Designing an antibody Fv against prefoldin subunit beta

The target is archaeal prefoldin subunit beta: MTSELPPQIQNQIAQLQQVQQQVQALSMQKSQIEAMQKESKMALEELERLADDAVIYRSVGELVIKTTKEESVSKLKDREETLSLRLQSISRQEERLTARFKQLQEQIQQALGPRAQ

The starting Fv, with each chain numbered sequentially: VH: EVQLVQSGAEVKKPGASVKVSCKASGYTFTKHTIHWVRQAPGQGLEWIGGINLKKGKTKYRQKFQGRVTMTADTSTSTVYMELSSLRSEDTAVYYCARAKTIYFSGKGDHGFDVWGQGTLVTVSS VL: DVQVTQSPSSLSASVGDRVTITCRSSQSDLEEALLILASWYLHKPGKAPQLLIYETFFRASGVPDRFSGSGSGTDFTLTISSLQPEDFATYYCMQDSPGTTTFGQGTKVEIK

Predicted starting complex, target first:
Amino acid sequence: MTSELPPQIQNQIAQLQQVQQQVQALSMQKSQIEAMQKESKMALEELERLADDAVIYRSVGELVIKTTKEESVSKLKDREETLSLRLQSISRQEERLTARFKQLQEQIQQALGPRAQ
Amino acid sequence: EVQLVQSGAEVKKPGASVKVSCKASGYTFTKHTIHWVRQAPGQGLEWIGGINLKKGKTKYRQKFQGRVTMTADTSTSTVYMELSSLRSEDTAVYYCARAKTIYFSGKGDHGFDVWGQGTLVTVSS
Amino acid sequence: DVQVTQSPSSLSASVGDRVTITCRSSQSDLEEALLILASWYLHKPGKAPQLLIYETFFRASGVPDRFSGSGSGTDFTLTISSLQPEDFATYYCMQDSPGTTTFGQGTKVEIK
Repeated sequence: MTSELPPQIQNQIAQLQQVQQQVQALSMQKSQIEAMQKESKMALEELERLADDAVIYRSVGELVIKTTKEESVSKLKDREETLSLRLQSISRQEERLTARFKQLQEQIQQALGPRAQ
Repeated sequence: EVQLVQSGAEVKKPGASVKVSCKASGYTFTKHTIHWVRQAPGQGLEWIGGINLKKGKTKYRQKFQGRVTMTADTSTSTVYMELSSLRSEDTAVYYCARAKTIYFSGKGDHGFDVWGQGTLVTVSS
Repeated sequence: DVQVTQSPSSLSASVGDRVTITCRSSQSDLEEALLILASWYLHKPGKAPQLLIYETFFRASGVPDRFSGSGSGTDFTLTISSLQPEDFATYYCMQDSPGTTTFGQGTKVEIK
């Protein structure tokens, strides 16, 4: 559909749509990583209740592999650090994209204000 | 101004080692990771490994494990990459690059925003 | 090892064309795929690579707004909305996952 709007405004609307899609994708990724973090914290809590020599199994794809409490705790702590750093980065980037969305929205509204009224 | 300045070109024989330096300036050296990337003639970019300068940890691509060592001297803000047991296929331009993120996870820091000028290493008999 | 494949490997285009390059990981573990972030680089002969996009979405400083990044999991895309004369170069994606960092094989964008 051909727009009757000036080319600059059309470009700003396209950028707004791109930023909206990026925010949605980032929010979905954030939720998925938050779920992984919750599962990791629950697993660490359960592991802390076990004896140091408890028999533990870990799923690796379709395989179930025997492991130790010490190794499991170490791997989950490393994963927790990774997840926490990714969430911090995602949160800052989500704020940047949201601010840009608002800026573009205001610019478009200012350009269309006299026309809409 | 943020800069990475690398040592000059090297010519080596098969079986030798090479040590390339990368001097950083214009930022807090320990707040970013440094990575090494190479490009052989007619080939694409290949990540070699990286070093976390705050924790002193390194990660290497498995292909280079056992042949590469990355070290740093914080007093001179310089990172070194040493590649041993050189072969003709190690002929490449070697780049050092700084990761954009301020915090290092040890799992790779994303986006190399500052690159050195490259160091040509030629391995020939 | 995880492999990263760009599509296409090369393309011919004219100034003003929209160009789309994709970047796909061979990573099969769904949880590991959620942790992948992509960055994109422009590379011209005799110069160091130039960062275009970091953390999948964000343009590096000084990069024109005709460049955009998208994707998640194992599939990532770089889009150039209106190709300019200075954009004829080789483009690389780089995917970061826990344990390793891998470049794609590159996409050469040539003038038609």

None of these binders has been made or tested; all structures and binding effects are predictions.

The first design is heavy S105T + light E32D + light E55T, and its predicted affinity for the target is greatly reduced. In the starting Fv, light E32 in CDR-L1 forms a salt bridge with target R79, light E55 in CDR-L2 hydrogen-bonds to target Q93, and heavy S105 in CDR-H3 only grazes target L85. The variant has no reliable placement on the target. Aspartate and threonine are both shorter than glutamate and may fail to reach those polar partners, though the three effects cannot be separated. The starting Fv remains the running best.

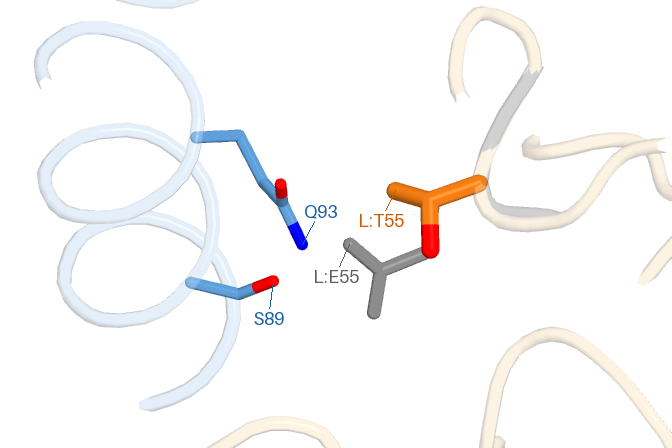
Light E55T, laid onto the earlier pose near target S89 and Q93, with the old side chain gray, the new one orange and target residues blue. Here and below, any dashes link polar atoms that lie close in one sampled model; the text follows the consensus of the predictions, so the two can differ.

Built from the running best, heavy H110Y + light L35Y + light S97L is predicted to be the weaker binder. Light L35 originally lies against target R86, with a backbone hydrogen bond to it; the tyrosine rests against target T82 instead. Neighboring light L34 takes over the bond to R86 and meets target I33, but loses its backbone bond to target Q29. Light 97 in CDR-L3 gives up a faint contact with R86, and heavy 110 has no stable contact before or after. The bulkier tyrosine may be rearranging CDR-L1 unfavorably. None of these substitutions is kept.

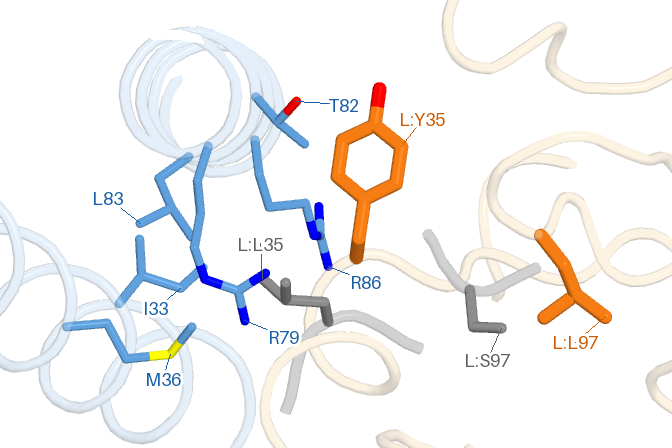
Light L35Y + light S97L, with target residues including I33, T82 and R86.

The pair light L34P + light L35I seems to hurt predicted binding badly. Both leucines take part in backbone hydrogen bonds, L34 with target Q29 and L35 with target R86, and L34 also leans on target Q32. No dependable complex emerges for the variant. Proline restricts the backbone and removes its amide hydrogen, while isoleucine branches close to the main chain, so either could distort this stretch of CDR-L1. The pair is dropped.

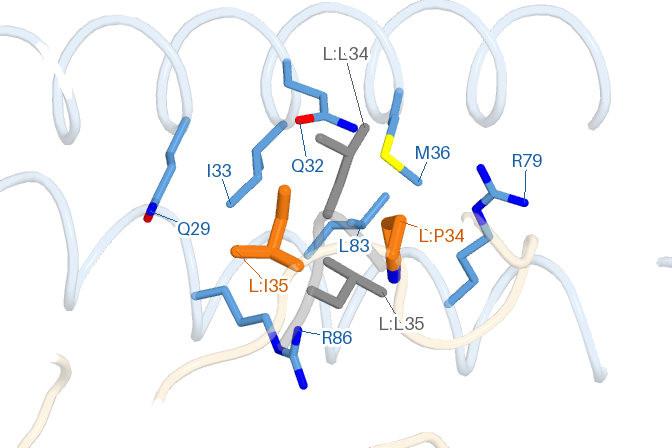
Light L34P + light L35I, with target residues including Q29, Q32 and R86.

Given light L34Y + light F57H + light R59Y, binding is expected to be sharply diminished. In the running best, light L34 sits against target Q32, and light F57 in CDR-L2 covers target Q22 and L26. Light R59 lies near the like-charged target R100. The variant's position is uncertain, but any relief from that repulsion appears to be outweighed, perhaps by crowding at light 34 or by a more polar ring at light 57. The running best stands.

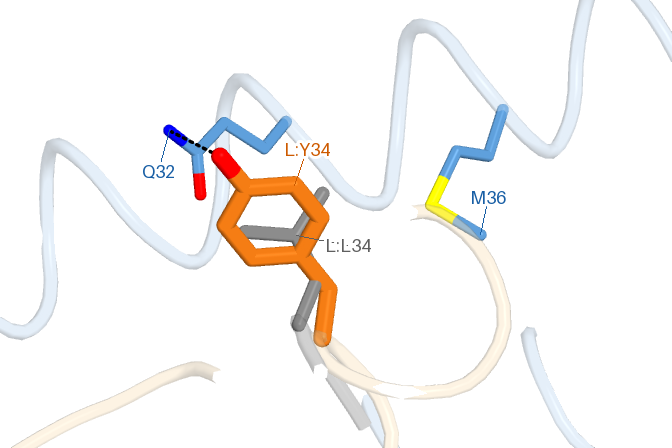
Light L34Y beside target Q32 and M36.

With heavy K55S + heavy Y103W + light E55Y, the prediction is a much looser binder than the running best. Heavy K55 in CDR-H2 has no lasting contact to lose, and heavy Y103 in CDR-H3 only brushes target L85 and R92. Light E55 has the clearest role, its hydrogen bond to target Q93. Replacing it is a plausible cause, although the larger tryptophan could also interfere, and there is no trustworthy bound structure to decide between them. This design is set aside.

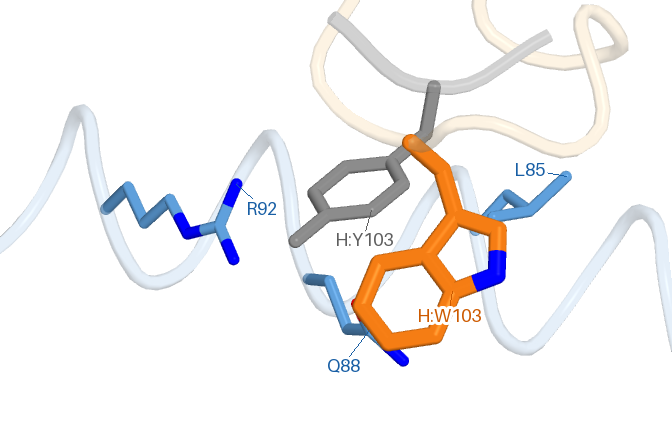
Heavy Y103W near target L85, Q88 and R92.

After light L35D alone, predicted affinity is greatly reduced. The leucine lies along target R86, whereas the aspartate variant finds no well-defined binding position. An acid beside an arginine can look attractive, but arginine also has a long hydrocarbon stem, and target I33, M36 and L83 are nearby. This spot probably calls for nonpolar packing, which a short, charged side chain cannot supply. Leucine stays.

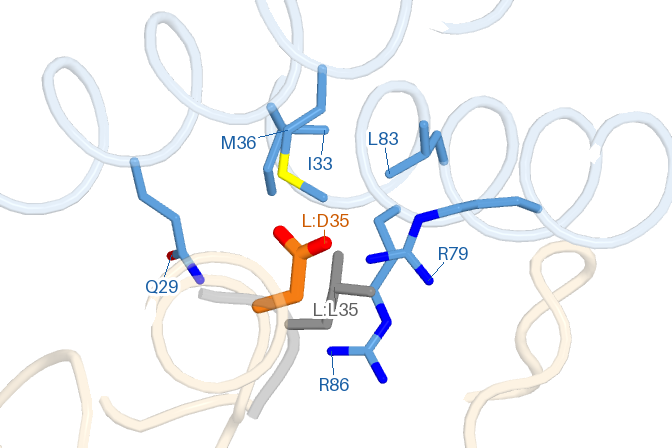
Light L35D, laid onto the earlier pose among target residues including I33, M36, L83 and R86.

The single-substitution design light E55L is modelled as by far the weaker binder. Leucine is close to glutamate in size, but its side chain cannot hydrogen-bond to target Q93, and the Fv can no longer be placed with confidence. This suggests that the polar helix face here favors the carboxylate, a reading consistent with the earlier designs carrying threonine or tyrosine at this position. Glutamate is retained.

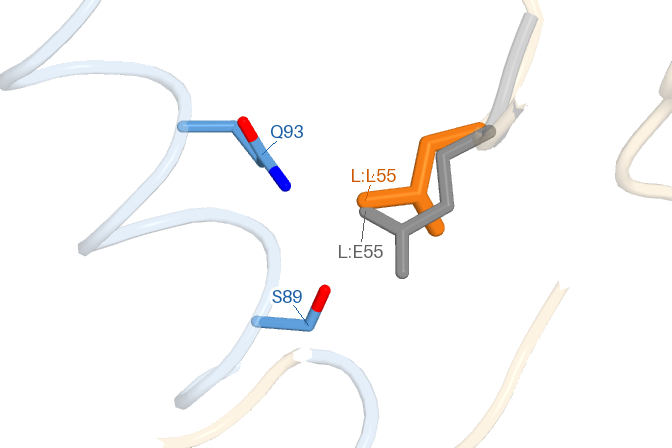
Light E55L, laid onto the earlier pose beside target S89 and Q93.

The combination light E31Q + light E32V + light Y54T appears very damaging to predicted binding. Light E31 touches target M36 but sits near the like-charged target E39, so neutralizing it might seem harmless. However, valine cannot keep the salt bridge from light E32 to target R79, and threonine probably cannot match the reach of framework residue light Y54, which hydrogen-bonds to target R96. The new contacts cannot be read reliably, and the combination is discarded.

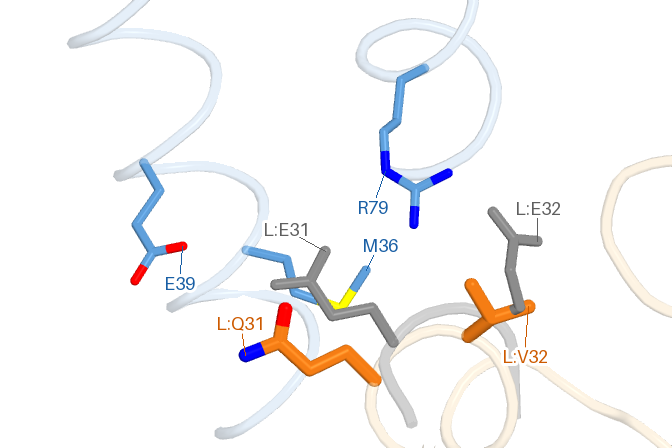
Light E31Q + light E32V, laid onto the earlier pose with target M36, E39 and R79.

Given light D29S, binding is expected to improve. Neither side chain holds a contact with the target, yet the rest of CDR-L1 adjusts. Light L34 gains packing against target I33, light L35 gains it against target T82, and light E31 is no longer close to target E39. The salt bridge from light E32 to target R79 is lost, as is the backbone bond from light L34 to target Q29; in this design R79 pairs with light E31. The benefit is presumably indirect, with serine letting the loop seat differently. This design becomes the running best.

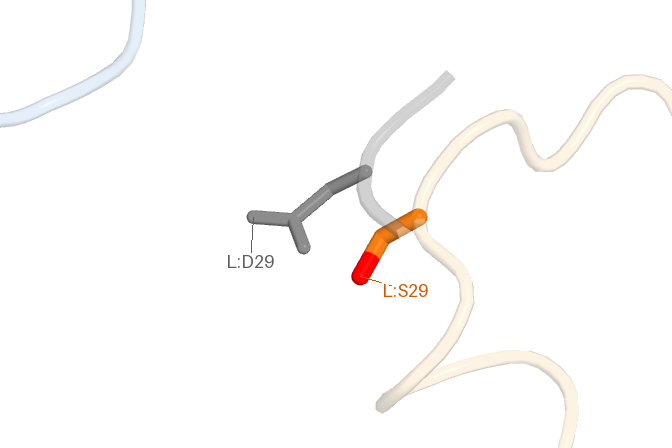
Light D29S, with no target residue near enough to be drawn.

For heavy Y103W + light E31W + light F57S, the prediction is a far looser binder than the running best. Each substitution alters a working contact: heavy Y103 rests on target S89, light E31 touches target M36 and pairs with R79, and light F57 lies against target Q22, L26 and Q93. No convincing complex is found. Losing the charge pair, removing the phenyl ring and adding bulk could all contribute, and none of the three substitutions is carried forward.

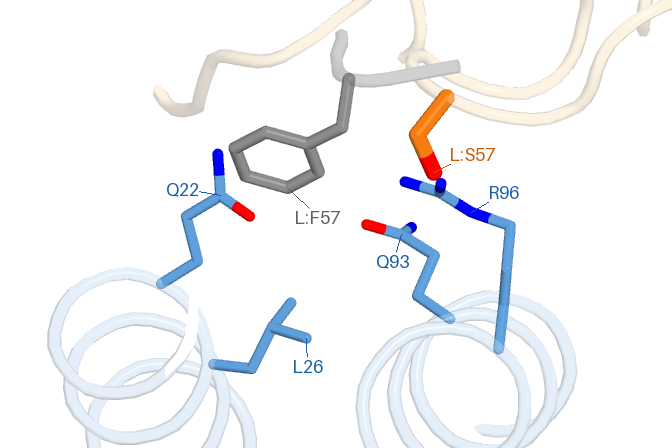
Light F57S with target Q22, L26, Q93 and R96.

After heavy K107G + heavy G108Y + heavy H110Y, predicted affinity is improved. Heavy K107 gives up its salt bridge with target E81, and the glycine merely skims target L85. In exchange, two previously unengaged CDR-H3 positions join the interface: Y108 lies across target L85, R86 and Y110 across target S89 and R92. Heavy Y103 loses its packing on S89, and light Y54 its hydrogen bond to target R96. The new aromatic surface plausibly outweighs these losses. Heavy H110Y made no stable contact in its earlier combination, so its role may depend on its neighbors. All three substitutions enter the running best.

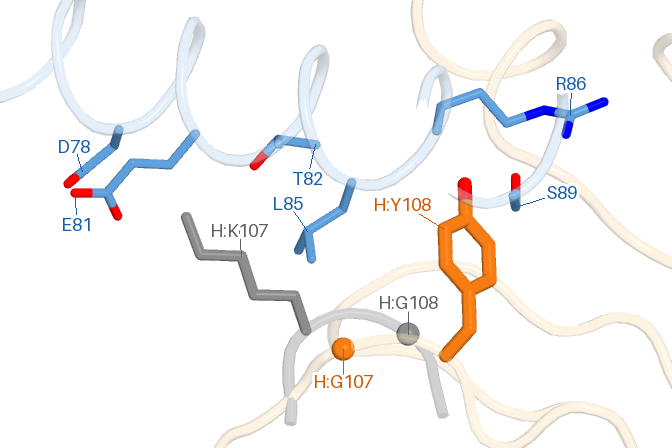
Heavy K107G + heavy G108Y, with target residues including E81, L85 and R86.

Built on that design, light D96E + light S97T is predicted to be the stronger binder. Neither CDR-L3 position engages the target steadily before or after, so direct contacts do not explain the gain. Elsewhere, light Y54 recovers its hydrogen bond to target R96 and light F57 reaches target L97, which may reflect a small adjustment of the neighboring loops. Both substitutions are kept.

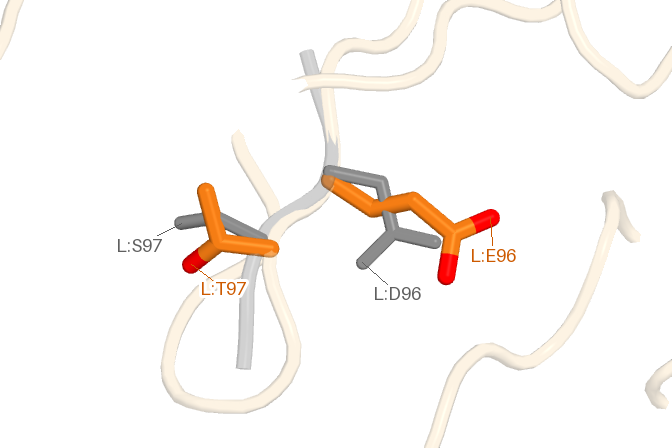
Light D96E + light S97T, with no target residue close enough to appear.

The set heavy Y108Q + heavy Y110K + light Y54G seems to hurt predicted binding severely. The heavy-chain tyrosines together cover target L85, R86, S89 and R92, while light Y54 both lies against and hydrogen-bonds to target R96. None of the replacements maintains a contact. Other light-chain contacts reshuffle, including a restored salt bridge from light E32 to target R79, but apparently cannot make up for the missing rings. The running best is unchanged.

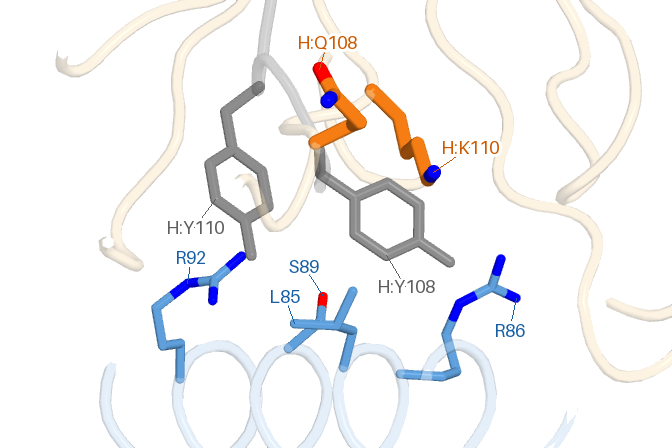
Heavy Y108Q + heavy Y110K with target L85, R86, S89 and R92.

Given heavy Y110Q + light F57T, binding is expected to be greatly diminished. Heavy 110 lets go of target S89 and R92, and light 57 trades its packing against target Q22, L26 and L97 for a backbone hydrogen bond to target R96. The Fv shifts, heavy Y108 loses target S89, and light E31 yields target R79 to light E32 and again approaches target E39. The two rings probably help hold the binding orientation, though their shares are not separable. Both are retained.

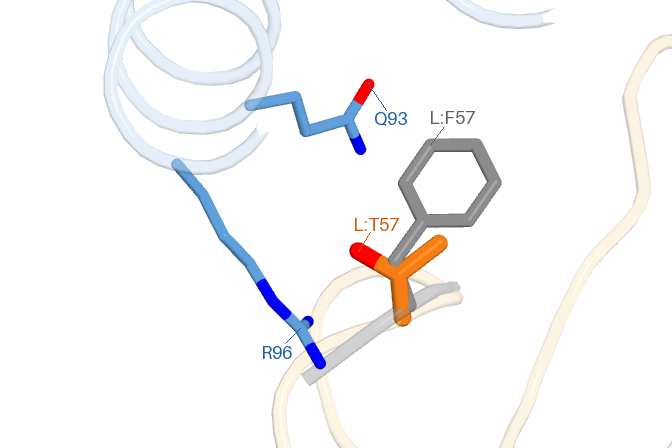
Light F57T near target Q93 and R96, with the old binder laid onto the new pose.

With heavy G106Y + light L37E, the prediction is a looser binder than the running best. Heavy 106 only grazes target L85 as either residue. Light L37 has faint contacts with target R86, S89 and Q93, whereas the glutamate lies against R86, forms a salt bridge with it and hydrogen-bonds to S89. These added contacts do not explain the decline. The cost of burying a charge or of losing a flexible glycine might, and the pair is not kept.

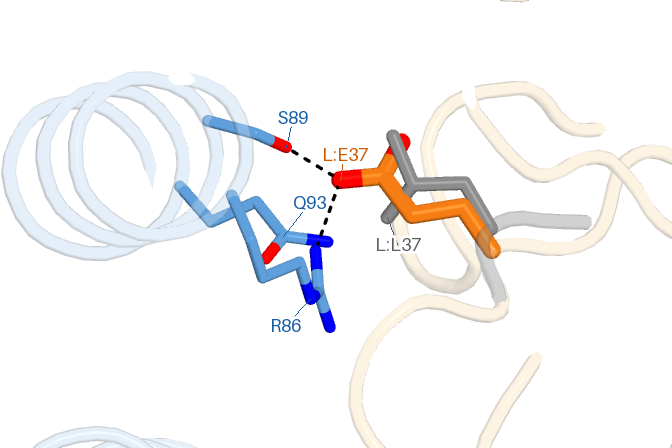
Light L37E with target R86, S89 and Q93.

The best design overall carries heavy K107G + heavy G108Y + heavy H110Y + light D29S + light D96E + light S97T. It has a confidently modelled interface and is predicted to bind far better than the starting Fv.

Its sequence: VH: EVQLVQSGAEVKKPGASVKVSCKASGYTFTKHTIHWVRQAPGQGLEWIGGINLKKGKTKYRQKFQGRVTMTADTSTSTVYMELSSLRSEDTAVYYCARAKTIYFSGGYDYGFDVWGQGTLVTVSS VL: DVQVTQSPSSLSASVGDRVTITCRSSQSSLEEALLILASWYLHKPGKAPQLLIYETFFRASGVPDRFSGSGSGTDFTLTISSLQPEDFATYYCMQETPGTTTFGQGTKVEIK

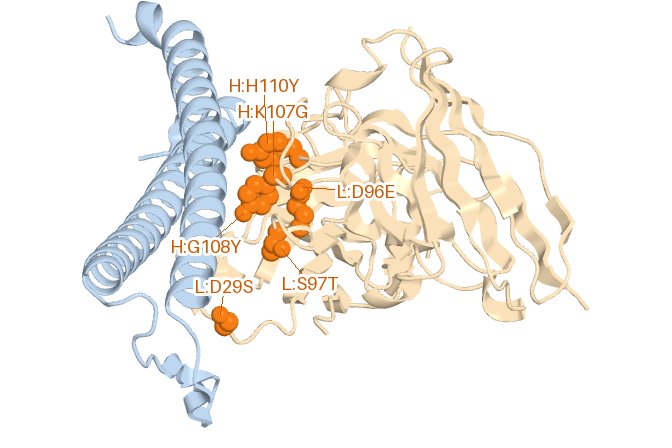
The whole final complex, with the target pale blue, the binder pale orange and side chains that differ from the start as orange spheres.

Against this target, the predictions favor aromatic and aliphatic side chains laid along the helices, supported by well-placed glutamates. Tyrosines at heavy 108 and 110 cover the target from L85 to R92, with light P98 also meeting L85. Phenylalanines at light 57 and 58 cover target Q22, L26, Q93, R96 and L97, and light Y54 adds packing and a hydrogen bond at R96. Leucines at light 34 and 35 suit the patch around target I33, M36, T82 and R86. Light E31 pairs with target R79, while light E55 pairs with target R92 and R96 and has a backbone hydrogen bond with Q93. Away from direct contact, the predictions favor serine at light 29 and the combination of light E96 and T97.

The clearest things to avoid, each isolated by a single substitution, are aspartate at light 35 and leucine in place of light E55. Combined substitutions also argue against proline at light 34 and against trading the interface rings for small or polar residues. A new salt bridge does not by itself ensure better predicted binding: the favored designs keep their nonpolar packing and extend it.